Mutating an antibody against a (p)ppGpp synthase/HD superfamily hydrolase

The target was a protein from Hyphomicrobiales annotated as a (p)ppGpp synthase/HD superfamily hydrolase, and the sequence used may represent just one domain.

Target sequence: MTYEAQLKKAIDIATKAHEGQSSKTGGPFIDHVRRVAEHVTGEDETLVAWLHDVVEKGPGWTFERLREEGFSQRVIDAVDAMSKRDGEDYFDFVRRSIESPLARPVKRADLTDNLAQMRQMGGDGGKFAEGLRILGETYPA

Its site consisted largely of loops: a stretch from E19 to P28, a patch from K84 to the helical Y90, and a glycine-rich turn flanked by helical residues from M118 to F128. The binder was an antibody Fv, numbered sequentially along each chain rather than by an antibody scheme.

Starting heavy-chain (VH) and light-chain (VL) sequences: VH: EVQLQQSGAELVRPGALVKLSCKASGFTITDYYVHWVKQRPEQGLEWIGWIDPEEGLWIYDPRFRGKASITADTSSNTAYLQLSSLTSEDAAVYYCATKLTEPPTAMDYWGQGTTLTVSA VL: DIQMTQSPSSLFASLGGKVTITCKASQDINKFLAWFQHKPGKGPRLLIHYASTLQPGIPSRFSGSGSGRDYSFSISNLEPEDIATYYCLQHFGGITFGGGTKLEIK

Folding the sequences together gives this model.
């Protein structure tokens, strides 16, 4: 399957999976997903960005179902790294996510978008700022 | 069974501070967004703000910044609304609400309300 | 920022009849609109989310529709337990309730 076909499928899956969902600050959740995808480079990173909340938030979606759709195990493992586990400490989750080289730039974009959206609404995005600090200390530019 | 049980009615003096409580049963309150809503007679419902205690996130409506503070405590499974510098405008029924399914802003479950009276 | 205009502020209706309540947003809210029922002494109850999706356990005689700025809520086959105040809520940007509609049955 070509990258273009995979990208179209990832967008279609994410769009349907997040239909009717709102973000923490209001507005369509799919807009958050799109902004994250727009701020990564690379083909697999873009696929991961579109799919990164599909299993966690999309009704009926599993990692096995993503494999049945034809996504590579490399992509699926990165989506798994982006998926918080039950009872997992938030900063342990951030550290686990950024250990995946494929998920790392997606997690950076995710944290950046969440922080920006919270600040735009005049709220406190402290955990997102701390997540970005942890990432920057672990993987300096 | 999911329930939000709010503390009883409060009678307070102007200028005082009050802390209202909202105890959850059937779920862990700190796993979800907690909203507080104000209702004055004949003025309908006003959203105060929400918190996500697990992730340390919050947003307040601008009208309640400096007036309201929302917190939650995992050990008691209870959320709180603190109101400061009370005036007659703060006399209202206050509701807590939470969302157990996505999206987080739909407020599926509500407490029974707490009446706050402010007397001279 | 986003204002919600709910109409009418009160209604009288007959048992078995139908009522319609509207909410208009000051801007496009892309169906991020919910409808609540509120009875004295109880917390509000969510009836409809995403403009038209019924919550589990809510009777099908309740319905919602709309898009953009214009939304409608209807109750058909009115029953005595439908006496309540009804509110819309937008959650597209911030959170704003409509002014409410008090329904009485004569």

All structures and binding effects described here were predicted, not measured. Each mutant was compared with the parent sequence, meaning the best design up to that point.

The first mutant changed Y to A at light-chain position 50, in CDR-L2, and was predicted to be a step back from the parent sequence. The tyrosine had rested against target E19 and G20, and with alanine the complex could not be modelled reliably. Glycine leaves backbone exposed for a flat ring to cover, and a methyl group was probably too short to do so. The tyrosine stayed.

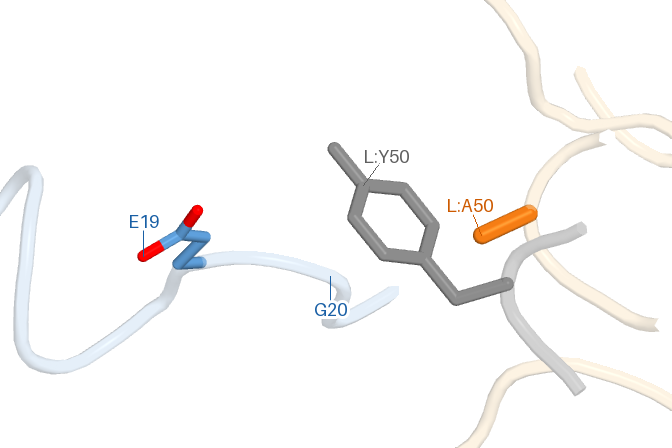
Y to A at light-chain position 50 beside target E19 and G20, with the old side chain gray, the new one orange and target residues blue. Throughout, dashed lines are the polar contacts of just the one model drawn; the text counts only contacts that most of the models share.

The next mutant combined L to M at heavy-chain position 57, E to Y at heavy-chain position 102 and H to N at light-chain position 91. Put simply, it was expected to stick less tightly. Heavy-chain L57, in CDR-H2, had lain against target K24, M118 and F128, while heavy-chain E102, in CDR-H3, had formed a salt bridge with target K57. Light-chain H91, in CDR-L3, had only grazed target S22, G26 and G27. Removing the acid may have hurt, but with three mutations and no dependable structure, the cause stayed open. None was kept.

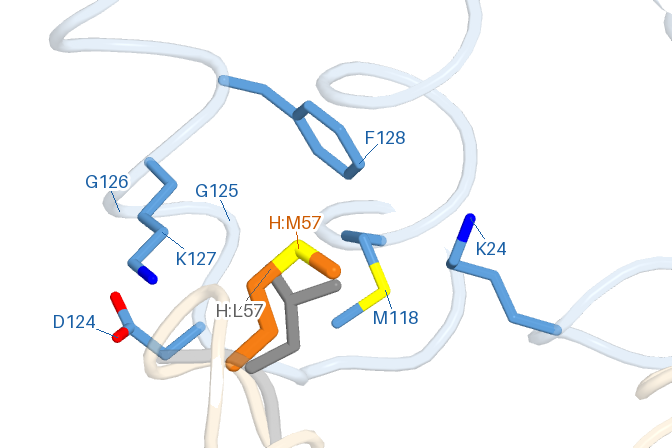
L to M at heavy-chain position 57, near target K24, M118 and F128.

With W to H at heavy-chain position 50 and I to L at heavy-chain position 59, the binder's hold was predicted to loosen. In CDR-H2, the tryptophan had pressed on target K24, and the isoleucine on target M118 and M121. Histidine offers a lysine's carbon chain less surface, and leucine branches differently from isoleucine, so either could have spoiled the fit. The mutant's placement was uncertain, and both mutations were dropped.

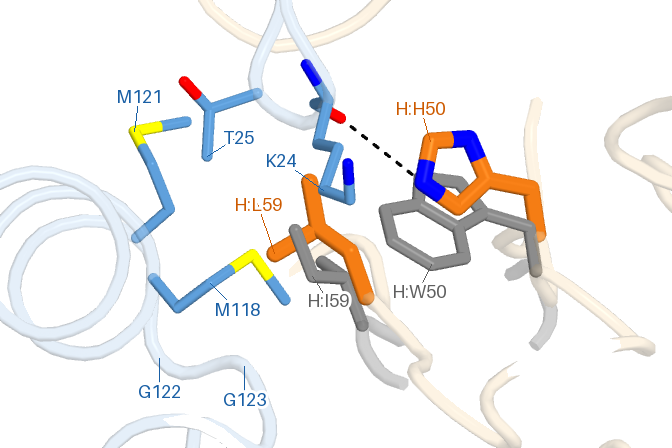
W to H at heavy-chain position 50 and I to L at heavy-chain position 59, near target K24, M118 and M121.

Changing L to T at heavy-chain position 57 and N to D at light-chain position 30 gave a computed improvement on the parent sequence. The threonine touched target D124 in place of K24, M118 and F128, while light-chain position 30, in CDR-L1, still just brushed target P28. Nearby, heavy-chain E55 gained a salt bridge with target K24, although heavy-chain I59 lost target M121. The smaller threonine may have made room for that charge pair, but neither mutation was tested alone. Both entered the parent sequence.

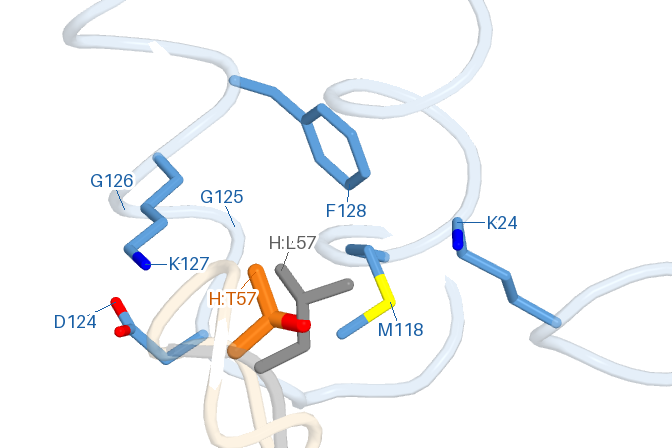
L to T at heavy-chain position 57, near target K24, M118, D124 and F128.

Together, Y to F at heavy-chain position 33 and G to S at light-chain position 93 made the modelled binder stick far less tightly. The tyrosine, in CDR-H1, had leaned on target K24, and the glycine, in CDR-L3, had skimmed target T25 and G26. One mutation removed a hydroxyl, and the other added a side chain where the loop might have needed flexibility. No trustworthy structure emerged to separate these possibilities, and the mutant was discarded.

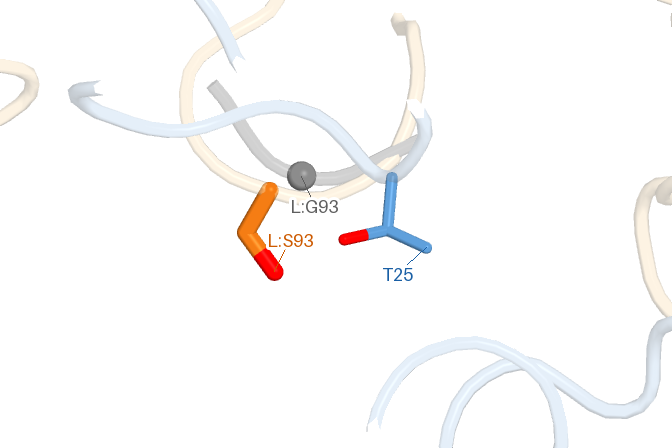
G to S at light-chain position 93, beside target T25.

When D to N at heavy-chain position 52, T to P at heavy-chain position 57 and Y to F at light-chain position 50 were all present, the predicted hold loosened sharply. The aspartate had sat at the edge of target K24, the threonine against target D124 and the tyrosine against target G20. Losing a negative charge near a lysine, constraining CDR-H2 with proline and removing a hydroxyl were all plausible costs. The complex was too uncertain to distinguish them, and the parent sequence stood.

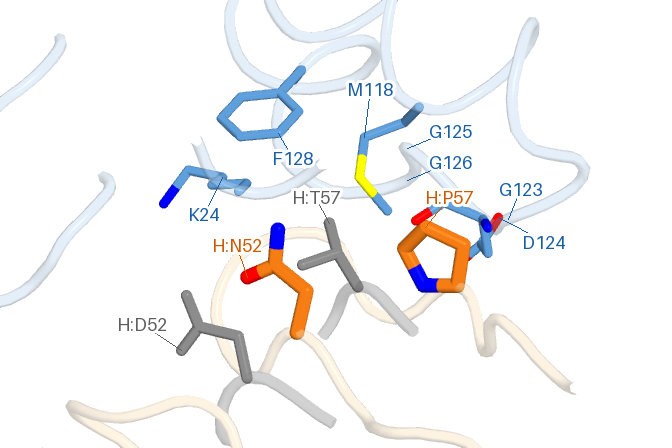
T to P at heavy-chain position 57 and D to N at heavy-chain position 52, laid onto the parent pose near target K24, M118 and D124.

The mutation E to Y at heavy-chain position 54, in CDR-H2, was predicted to be a large advance on the parent sequence. The glutamate had formed a salt bridge with target K84. Tyrosine instead packed against target K84, D89 and Y90 and hydrogen-bonded to the backbone of E88, while the position kept its backbone hydrogen bond to target K127. A broad ring with a polar tip apparently suited this patch better than an exposed charge pair.

The neighbors adjusted too. Heavy-chain D52 gained a salt bridge with target K24, heavy-chain E55 exchanged packing on target K127 for a backbone hydrogen bond, and heavy-chain T57 reached target M118. Heavy-chain W58 lost target G123, and heavy-chain R65 lost its hydrogen bond to the backbone of target M121. This mutant became the parent sequence.

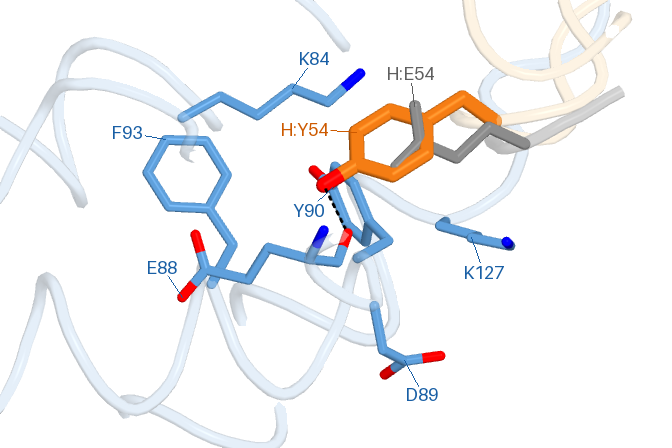
E to Y at heavy-chain position 54, among target K84, E88, D89, Y90 and K127.

In plain terms, Y to L at heavy-chain position 54 was expected to make the binder stick much less tightly. Leucine kept the packing on target K84 and the backbone bond to K127, but gave up E88, D89 and Y90. Heavy-chain W58 and R65 recovered their lost contacts, while heavy-chain I59 slipped off target G123. Hydrophobicity alone seemed insufficient here, since leucine lacks the ring's reach and the hydroxyl. Tyrosine was retained.

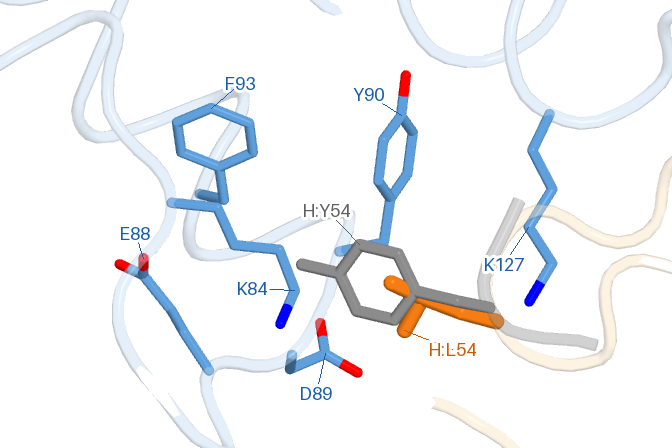
Y to L at heavy-chain position 54, among target K84, E88, D89, Y90 and K127.

With Y to F at heavy-chain position 33 as the only mutation, the computed hold loosened greatly. The binder shifted on the target, and the ring met target D124 instead of K24. Heavy-chain I59 lost target M118, and light-chain F32 lost target G27. This mutation could therefore have accounted for the earlier result with light-chain S93. The hydroxyl appeared to help position the binder, though the contacts did not reveal how. The mutation was rejected.

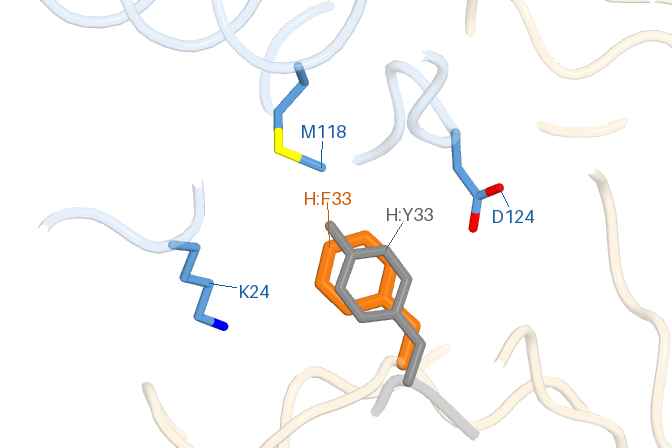
Y to F at heavy-chain position 33, with the old binder laid onto the new pose near target K24, M118 and D124.

Changing E to L at heavy-chain position 55, in CDR-H2, was predicted to be a major regression from the parent sequence. The glutamate had paired with target K24, packed against Y90 and F128, and shared a backbone hydrogen bond with K127. Leucine might suit the aromatic neighbors but cannot balance the lysine's charge. The mutant found no convincing placement and was set aside.

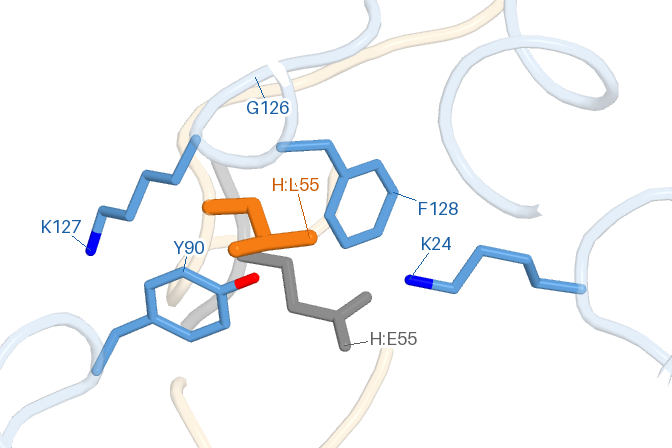
E to L at heavy-chain position 55, laid onto the parent pose near target K24, Y90, K127 and F128.

E to W at heavy-chain position 55 made the binder, as modelled, stick far less tightly. Tryptophan offered a large ring to target Y90 and F128, yet the complex again could not be placed with confidence. Both replacements removed the carboxylate, which suggested that the salt bridge with target K24 mattered more than extra hydrophobic surface. Glutamate stayed.

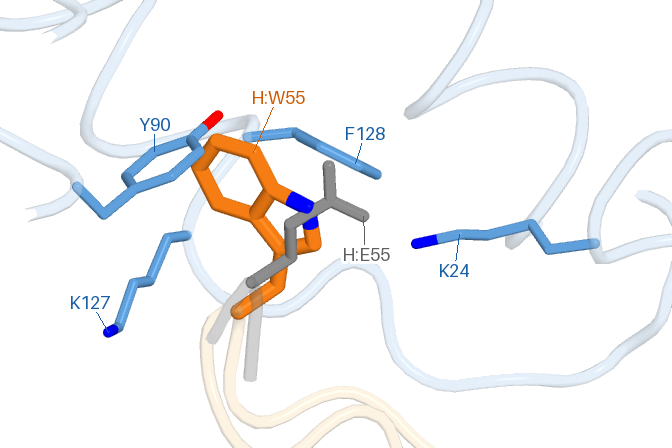
E to W at heavy-chain position 55, laid onto the parent pose near target K24, Y90, K127 and F128.

With the light chain carrying D to K at position 30, F to N at position 92 and G to Y at position 94, the hold was predicted to tighten. The lysine packed on target P28, which the aspartate had only brushed. In CDR-L3, the asparagine gave up phenylalanine's packing on target G27 and P28 but still hydrogen-bonded to the G27 backbone. Where glycine had scarcely reached target T25 and M121, tyrosine packed on M121 and hydrogen-bonded to its backbone. Heavy-chain R65, a framework residue, also regained its bond to that backbone, while heavy-chain I59 lost target G123. The added packing plausibly helped, but no single mutation could be credited. All three joined the parent sequence.

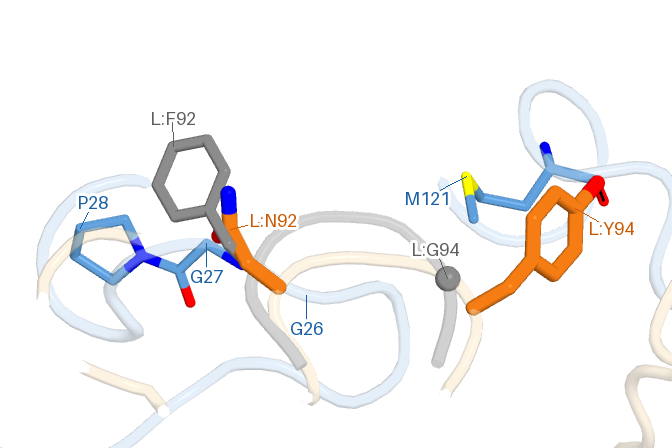
F to N at light-chain position 92 and G to Y at light-chain position 94, near target G27, P28 and M121.

Y to M at light-chain position 50 was computed to fall short of the parent sequence. By then the tyrosine both packed on target G20 and hydrogen-bonded to E19, and methionine preserved only the packing. Together with the alanine mutant, this suggested that the position benefited from a long side chain with a polar tip. Tyrosine remained.

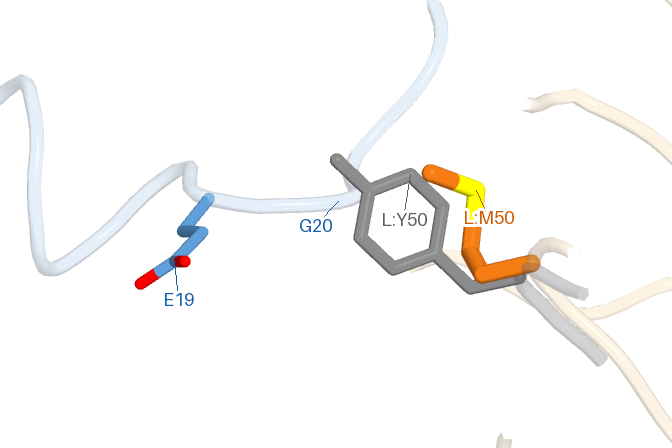
Y to M at light-chain position 50, beside target E19 and G20.

Another mutant paired F to K at light-chain position 32 with Y to Q at light-chain position 50. Put simply, it was expected to stick much less tightly. The phenylalanine, in CDR-L1, had covered target Q21, S22, G27 and P28, next to the tyrosine on E19 and G20. Flexible polar side chains probably covered this loop less well than two rings, although without a reliable structure neither mutation could be singled out. Neither was kept.

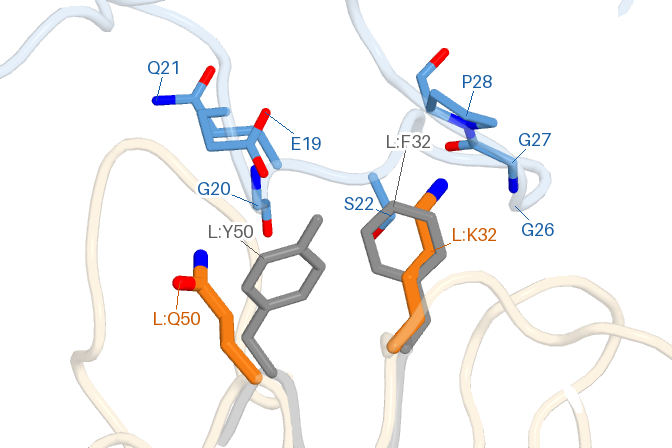
F to K at light-chain position 32 and Y to Q at light-chain position 50, laid onto the parent pose near target E19 to S22, G27 and P28.

The best design overall was the mutant that introduced light-chain K30, N92 and Y94, having inherited heavy-chain Y54 and T57. It was predicted to bind far better than the start, with a confidently modelled interface.

Final sequences: VH: EVQLQQSGAELVRPGALVKLSCKASGFTITDYYVHWVKQRPEQGLEWIGWIDPYEGTWIYDPRFRGKASITADTSSNTAYLQLSSLTSEDAAVYYCATKLTEPPTAMDYWGQGTTLTVSA VL: DIQMTQSPSSLFASLGGKVTITCKASQDIKKFLAWFQHKPGKGPRLLIHYASTLQPGIPSRFSGSGSGRDYSFSISNLEPEDIATYYCLQHNGYITFGGGTKLEIK

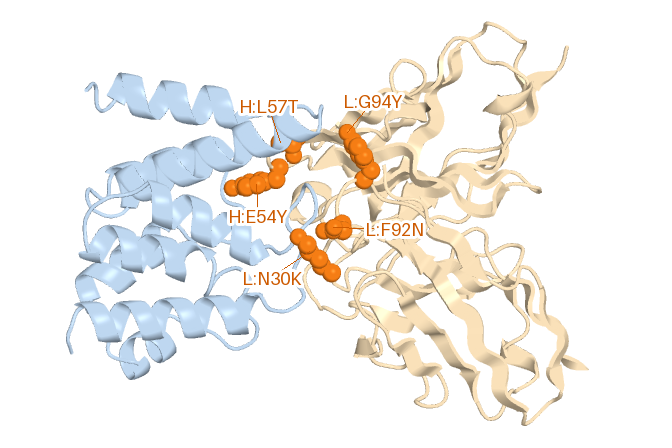
The whole final complex, with the target pale blue, the binder pale orange and side chains that differ from the start as orange spheres.

The predictions favored a binder that surrounded target K24 with aromatic and acidic side chains: heavy-chain Y33, W50 and E55. They also favored tyrosine at heavy-chain position 54 for the target's K84 to Y90 patch, and at light-chain position 50 for target E19 and G20. Single mutations supported the three tyrosines and the glutamate most directly.

Support for the remaining positions came from combined mutants or modelled contacts. Around target M118, M121 and D124, the preferred design used a small heavy-chain T57, a hydrophobic heavy-chain I59 and an aromatic light-chain Y94, with heavy-chain W58 and R65 hydrogen-bonding to the target backbone. Along target Q21 to P28, it used light-chain F32 and K30 for packing and light-chain H91 and N92 for hydrogen bonds. The changes to avoid, according to these predictions, were replacing the acid at heavy-chain position 55 with a hydrophobic residue, removing the hydroxyl at heavy-chain position 33, and trading the tyrosines at heavy-chain position 54 or light-chain position 50 for aliphatic side chains.